# Side-chain changes in a nanobody designed against a Caballeronia protein

The target is a DksA C4-type domain-containing protein from Caballeronia, and the sequence used here may represent one domain of it.

Target sequence: MKPAYEEFLIGAYPTIYHALKPRLPDGERFECGDGWYGIVEELSAELEVIARAGGRNRFNVLQVKEKLAALRVYFDRPAPQKAIALVDAAIDRSRVTCELCGAPGELSRYREGWLKTLCGKCATEARTQAKARSPSKAGL

Starting nanobody (VHH): QVQLVESGGGLVQAGGSLRLSCAASGFDSEPSLMAWYRQAPGKEREWVAAILIDLNRIKYADSVKGRFTISRDNAKNTVYLQMNSLKPEDTAVYYCYVAPGNGYWGQGTQVTVSA

Here is the predicted structure of the unmutated complex.
């Protein structure tokens, strides 16, 4: 996500995100597109409440990313069943939400071996950009 | 060049009010985030309040909720923090943070609340 979204999420939900680090120097802390911001924020608000109530058994988030066209959220330890259920619901929402813009989306193949959940507009634009990167394979 | 100019700090008695301002200039694009942080002596910098501009989201730290109000002037790229019902524990250096992409920090303005 863009830095502004990441800073807001970490600032607003500090209990669950205090240990969230980029995997690479200068890398993203939320390794997914901006279109899932609403899904992630709603999930974050609910998880923050659960984690604050946990006291000495509180969990935190170690990783947030896209994998195989869906959201993934990983904890540092086993989380309460309520938190797991909320993550599962957020994953289900991500499968029907465009990762890039947040509009309704579906599973799309935008280049060989790459899957994303995209709306029609974002899928078309992604395919156009993939063809431009491979001019020797320009299809007429 | 990016510039952040903070103002409005000072000394005030407990129960008083201050209004902080941060004028941001020199960005190539509209800011996405405007926020206030504070740092008391010997403590880590803490998040106080933020506006996520493009999504119109405002949030406050629990310690200031109901007493502080963050706002902005779109035309001037200026963010404000209205601080009411001030307490001695609000004593800190207050920093403006503004992000179009990468974030920029102001130099800080001192707020001192006396008993």
């Amino acid at each position: 996500m863009k830095p502004a979204y990441e800073e807001f999420l970490i600032g607003a939900y500090p209990t669950i995100y205090h240990a969230l680090k980029p995997r690479l120097p200068d890398g993203e802390r939320f390794e997914c597109g901006d279109g899932w911001y609403g899904i992630v924020e709603e999930l974050s608000a609910e998880l923050e409440v659960i984690a604050r109530a946990g006291g000495r058994n509180r969990f935190n988030v170690l990783q947030v990313k896209e994998k195989l066209a869906a959201l993934r959220v990983y904890f540092d330890r086993p989380a309460p069943q309520k938190a797991i259920a909320l993550v599962d619901a957020a994953i289900d929402r991500s499968r029907v939400t465009c990762e890039l813009c947040g509009a309704p989306g579906e599973l799309s193949r935008y280049r060989e071996g790459w899957l994303k959940t995209l709306c029609g507009k974002c899928a078309t634009e992604a395919r156009t950009q993939a063809k431009a990167r491979s001019p020797s394979k320009a299809g007429l | 060049q990016v510039q952040l100019v903070e103002s409005g700090g000072g000394l005030v008695q407990a129960g008083g009010s201050l209004r902080l301002s941060c004028a941001a200039s020199g960005f190539d694009s509209e800011p996405s985030l405007m926020a206030w942080y504070r740092q008391a002596p010997g403590k880590e910098r803490e998040w106080v309040a933020a506006i996520l501009i493009d999504l119109n989201r405002i949030k406050y730290a629990d310690s200031v909720k109901g007493r502080f109000t963050i706002s902005r002037d779109n035309a001037k790229n200026t963010v404000y923090l209205q601080m009411n019902s001030l307490k001695p524990e609000d004593t800190a250096v207050y920093y403006c943070y503004v992000a179009p992409g990468n974030g920029y920090w102001g130099q800080g303005t001192q707020v001192t609340v006396s008993a």

Numbering is sequential along each chain and follows no antibody scheme. The site comprises the target's helical residues P3, A4, Y5, E7, F8, G11, A12, Y37, E41 and R52, together with K2 and Y13 in loops. All structures and binding outcomes described here are computed predictions rather than measurements. Each variant is made from the best design so far, initially the starting nanobody, and compared with it.

## The surface around target A4, E7 and F8

With L33E in CDR1, engagement with the target likely fades sharply. The original leucine rests against target A4 and F8, whereas the variant cannot be placed reliably. Burying a carboxylate against these nonpolar side chains plausibly costs hydration without supplying a compensating partner.

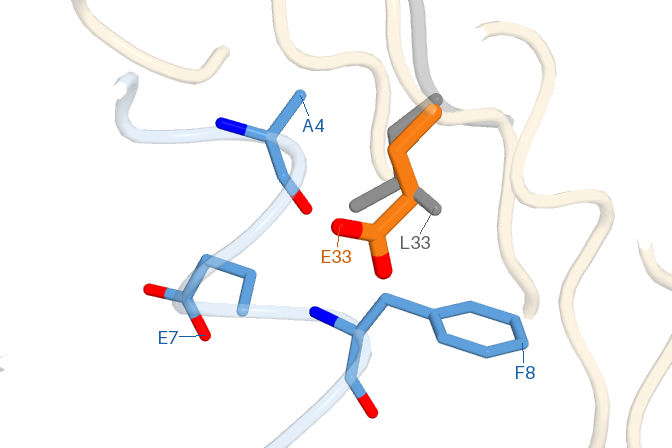
L33E overlaid on the earlier pose, with the old side chain gray, the new one orange and target A4, E7 and F8 blue. Each close-up shows one of several predicted models, with close polar atoms joined by dashes; a bond that most other predictions lack is treated as absent in the text.

The I53V variant shows essentially unchanged predicted binding. Neither isoleucine nor the shorter valine makes a persistent target contact from this CDR2 position, and the change is not kept.

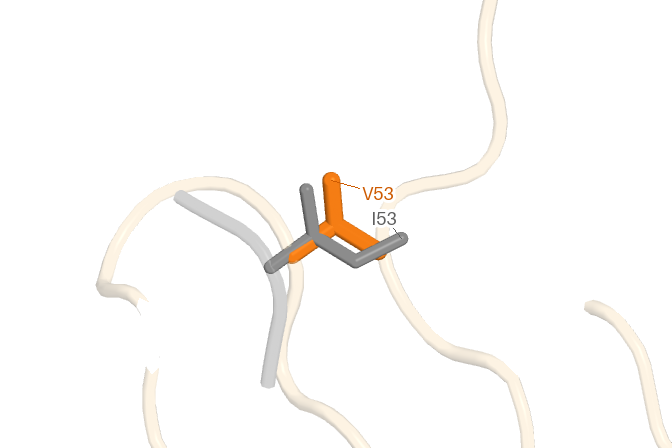
I53V, with no target residue near enough to be drawn.

Under L52R in CDR2, interaction with the target is expected to be strongly disfavoured. Leucine sits among target A4, Y5, F8 and Y37, and no dependable complex emerges with arginine. Its long, charged side chain probably fits this largely hydrophobic patch poorly.

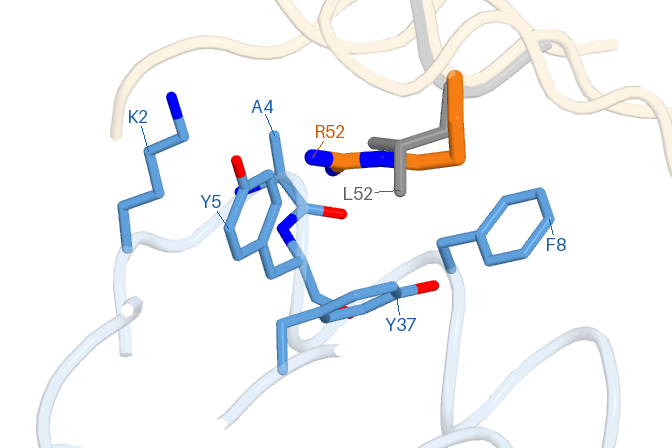
L52R overlaid on the earlier pose, beside target K2, A4, Y5, F8 and Y37.

Together, L52W, K59M and A99M greatly reduce predicted affinity, leaving the binding geometry uncertain. Tryptophan adds bulk at binder position 52, while methionine replaces both a lysine lying along target F8, A12 and Y13 and a CDR3 alanine that grazes target A4. Crowding is possible, but the individual effects cannot be separated.

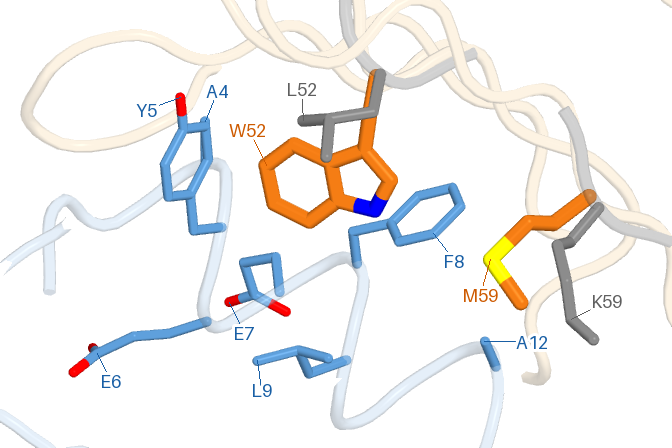
L52W and K59M overlaid on the earlier pose, near target residues including A4, Y5, F8 and A12.

Between the Y97H variant and the best design so far, the better predicted binder is the latter, by a wide margin. The CDR3 tyrosine lies against target E7, and the variant has no reliable placement. Histidine's smaller, more polar ring may fail to reproduce that packing.

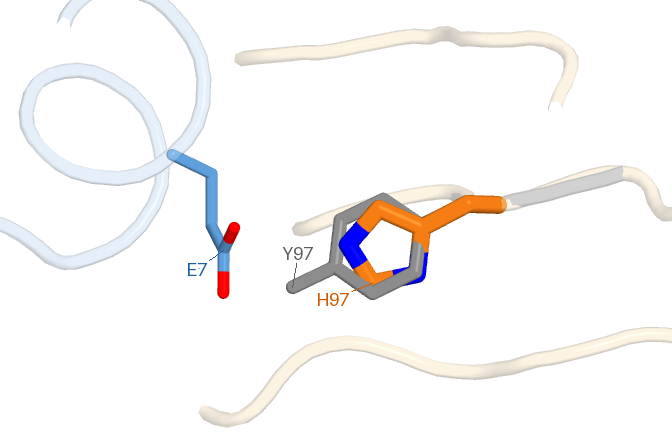
Y97H overlaid on the earlier pose, beside target E7.

The computed outcome for L33Y, A50L and R57H, relative to the best design so far, is a large loss. The original residues all touch target F8, and binder R57 also forms a salt bridge with target E41. No convincing complex remains. Extra bulk around target F8 could be responsible, as could the exchange of arginine for a shorter, mostly neutral histidine.

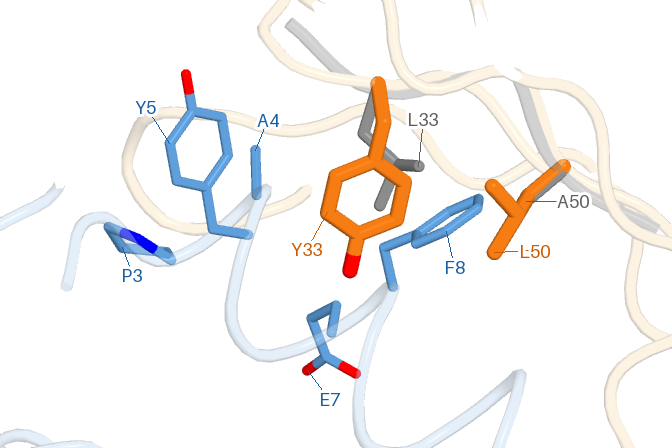
L33Y and A50L overlaid on the earlier pose, with target P3, A4, Y5, E7 and F8.

The L52F variant's engagement with the target likely falls steeply. Leucine's fit against target A4, Y5, F8 and Y37 gives way to an unresolved arrangement. Because phenylalanine is also hydrophobic, this suggests that size and shape matter, and that a flat ring cannot stand in for the branched chain.

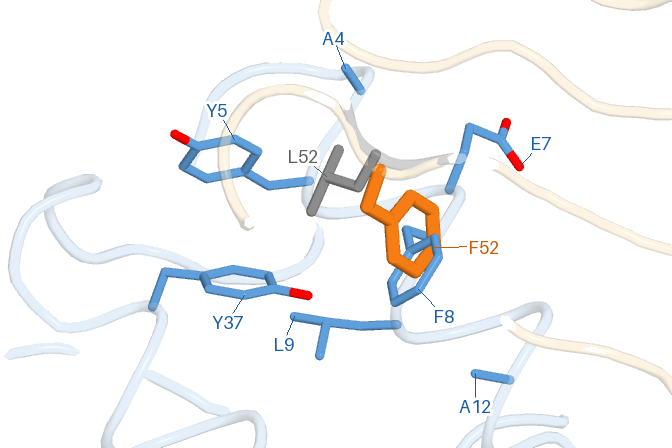
L52F overlaid on the earlier pose, among target residues including A4, Y5, F8 and Y37.

The variant combining L52D, D54P and G101L shows far poorer predicted binding and no trustworthy pose. It puts a charge at the hydrophobic patch and enlarges a CDR3 residue that skims target P3. Proline also removes the carboxylate of binder D54, a residue that forms a salt bridge with target K2 and a hydrogen bond with target Y5. Any of these could contribute.

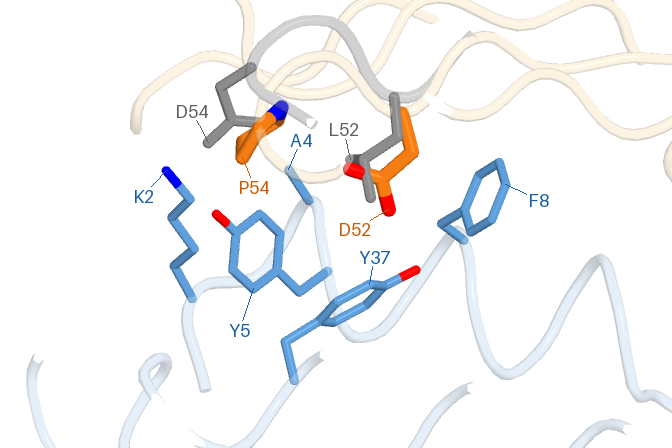
L52D and D54P overlaid on the earlier pose, with target K2, A4, Y5, F8 and Y37.

Under L33K, interaction is predicted to be heavily disfavoured. No stable placement replaces the one in which leucine meets target A4 and F8, although target E7 offers a nearby negative charge. Since glutamate also fares badly, the position appears to need nonpolar packing. The starting nanobody remains the best design so far.

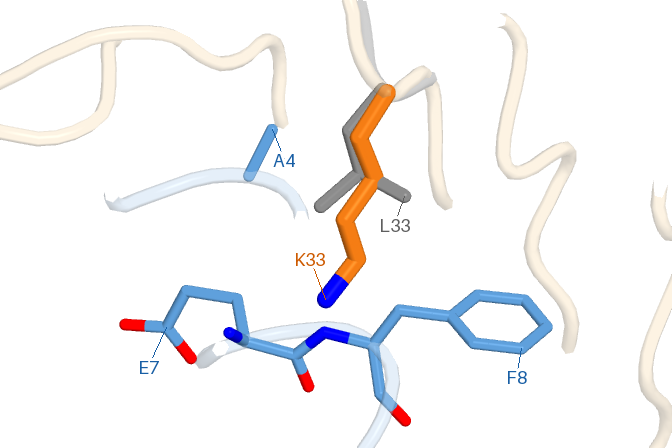
L33K overlaid on the earlier pose, beside target A4, E7 and F8.

## The loops around target K2, P3 and Y5

The changes P31I, S32E and L55I together enhance predicted affinity, and this variant becomes the best design so far. Where serine only brushes target K2 and A4, binder E32 packs against both and forms a salt bridge with K2. Binder position 31 has no lasting contact before or after. Binder I55 keeps leucine's contact with target Y37 but gives up target Y5, and binder Y97 loses its packing against target E7. The new charge pair is a plausible source of the gain, although no variant isolates it.

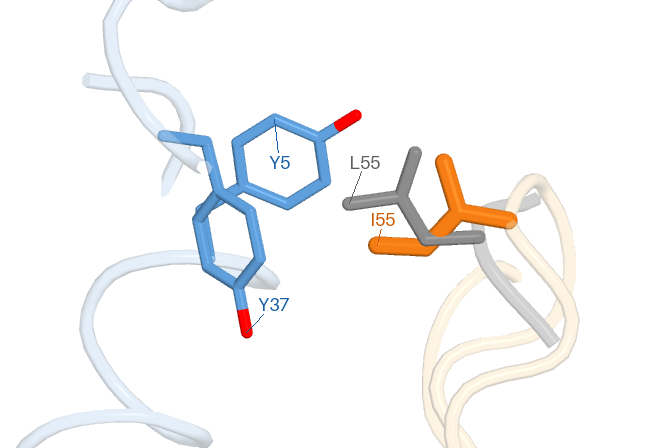
L55I beside target Y5 and Y37.

Of the G101L variant and the best design so far, the latter is modelled as the better binder, so glycine stays. Both residues only graze target P3, and the contacts do not explain the decline. The CDR3 loop may benefit from glycine's backbone freedom.

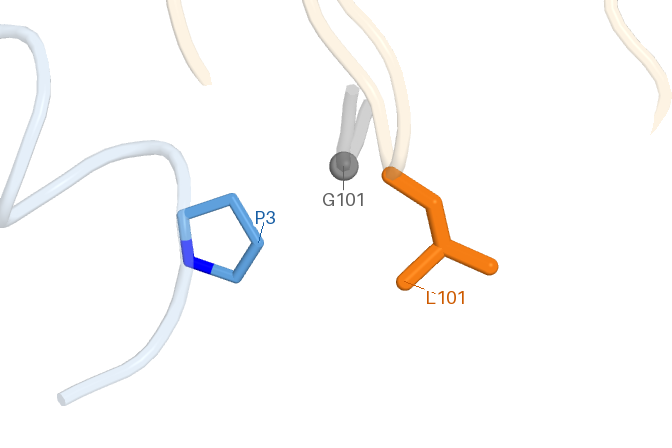
G101L beside target P3.

For L52V, the predicted outcome against the best design so far is a large loss. Valine still meets target Y5 and F8 but no longer reaches target A4 or Y37. It is one carbon smaller than leucine and branches closer to the backbone, so it probably underfills the space.

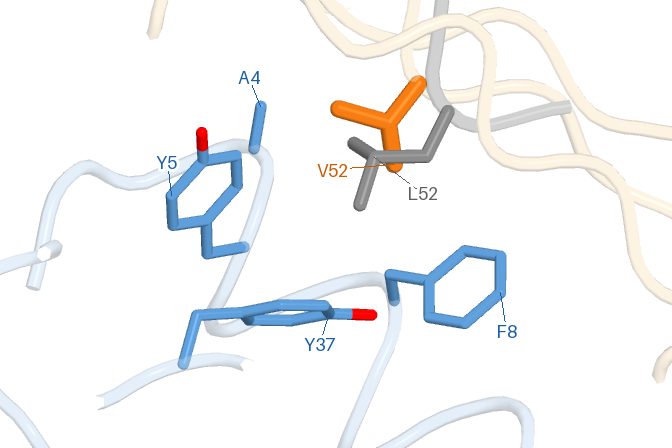
L52V among target A4, Y5, F8 and Y37.

With L52A, engagement likely weakens drastically, and the nanobody has no well-defined position on the target. A methyl group presumably cannot span target A4, Y5, F8 and Y37 as leucine does. Smaller and larger hydrophobic replacements both fare badly, which points to a close steric fit, and leucine is retained.

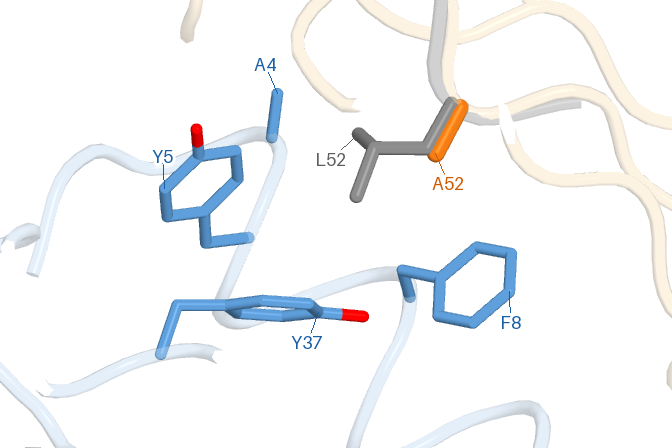
L52A overlaid on the earlier pose, with target A4, Y5, F8 and Y37.

The S29T variant shows much the same computed binding. Threonine adds a methyl group while keeping a hydroxyl, but neither residue holds a target contact from this part of CDR1. Serine stays.

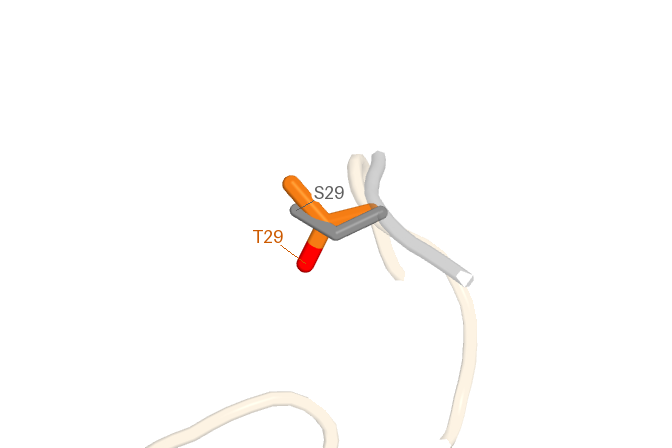
S29T, with no target residue close enough to appear.

## CDR3 and the CDR2 contact patch

Under N102D in CDR3, interaction is expected to be favoured, and the change is carried into the best design so far. Neither asparagine nor aspartate touches the target consistently, but binder Y97 regains its packing against target E7. The benefit may therefore be indirect, perhaps through loop conformation or longer-range electrostatics.

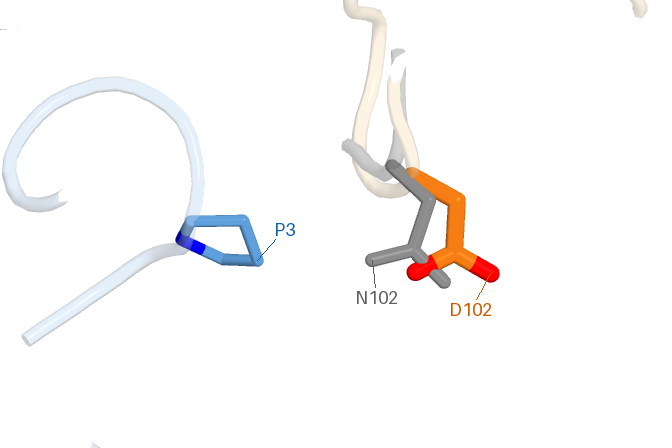
N102D with target P3 nearby.

Combining L52V, D54G and G101D sharply reduces predicted affinity, and no reliable arrangement is found. Valine shortens the side chain facing target A4, Y5, F8 and Y37, glycine removes the charged partner of target K2, and aspartate adds charge near target P3. L52V alone is already very damaging, so the cost of the other changes is unknown.

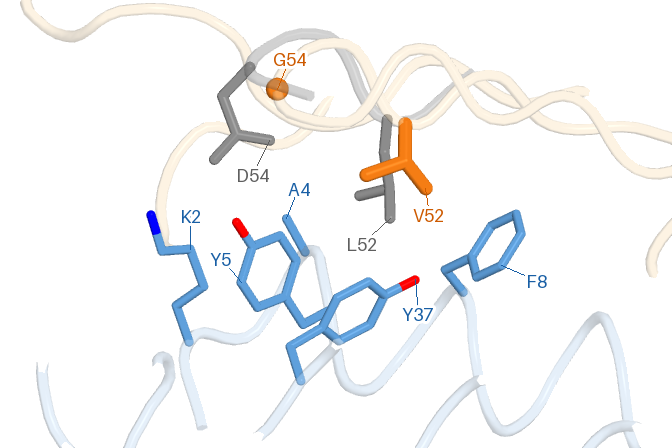
L52V and D54G with target K2, A4, Y5, F8 and Y37.

Between the A99L variant and the best design so far, neither is clearly the better predicted binder. Alanine now has no persistent contact, whereas leucine lies against target P3 and A4, and the binder's own Y37 gains a hydrogen bond to target E7. Binder E32, however, loses its packing against target K2. These shifts may offset one another, and alanine is kept.

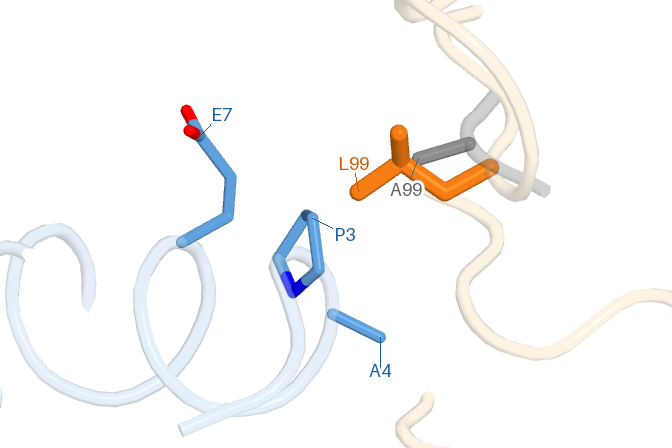
A99L beside target P3, A4 and E7.

The modelled outcome for I55G, P100D and G101K, compared with the best design so far, is a severe loss, with no credible pose. Glycine removes the side chain resting on target Y37. In CDR3, charged residues replace a proline without lasting target contact and a glycine that skims target P3. Lost packing and an altered loop shape are both possible causes.

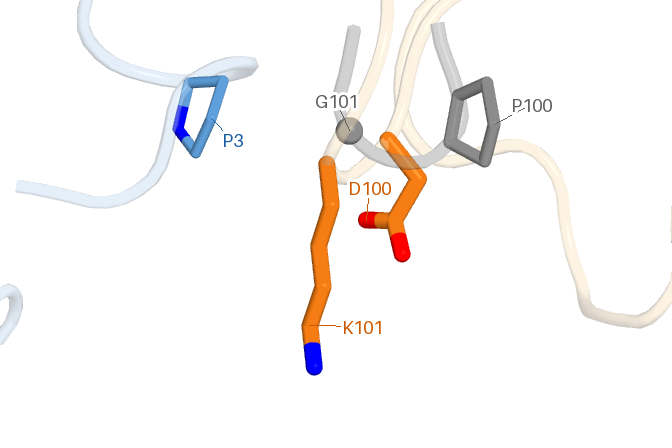
P100D and G101K overlaid on the earlier pose, near target P3.

## The interface as a whole

The best design overall carries P31I, S32E, L55I and N102D. It is predicted to bind far better than the starting nanobody, although its interface is modelled with only moderate confidence.

Final sequence: QVQLVESGGGLVQAGGSLRLSCAASGFDSEIELMAWYRQAPGKEREWVAAILIDINRIKYADSVKGRFTISRDNAKNTVYLQMNSLKPEDTAVYYCYVAPGDGYWGQGTQVTVSA

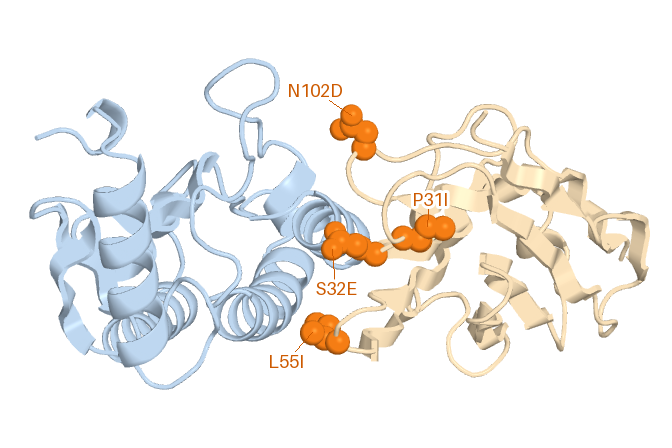
The final complex, with the target pale blue, the binder pale orange and side chains that differ from the start as orange spheres.

The predictions favour a closely fitted nonpolar centre around target F8. Binder position 52 is best served by leucine, which spans target A4, Y5, F8 and Y37. Beside it, binder L33 meets target A4, E7 and F8, and tyrosine is preferred to histidine at binder position 97, against target E7. The centre is completed by binder A50 on target F8, binder I55 on target Y37, binder K59 along target F8, A12 and Y13, and framework W47 on target G11 and A12, though none of these is tested alone.

Around this centre, the favoured design pairs complementary charges: binder E32 and D54 with target K2, binder R57 with target E41, and binder D62 with target R52. In CDR3, the predictions prefer aspartate to asparagine at 102 and glycine to leucine at 101. They argue most clearly against either charge at binder position 33 and against larger, smaller or charged residues at 52. Conservative changes at binder positions 29 and 53, and added packing at 99, bring no clear predicted benefit.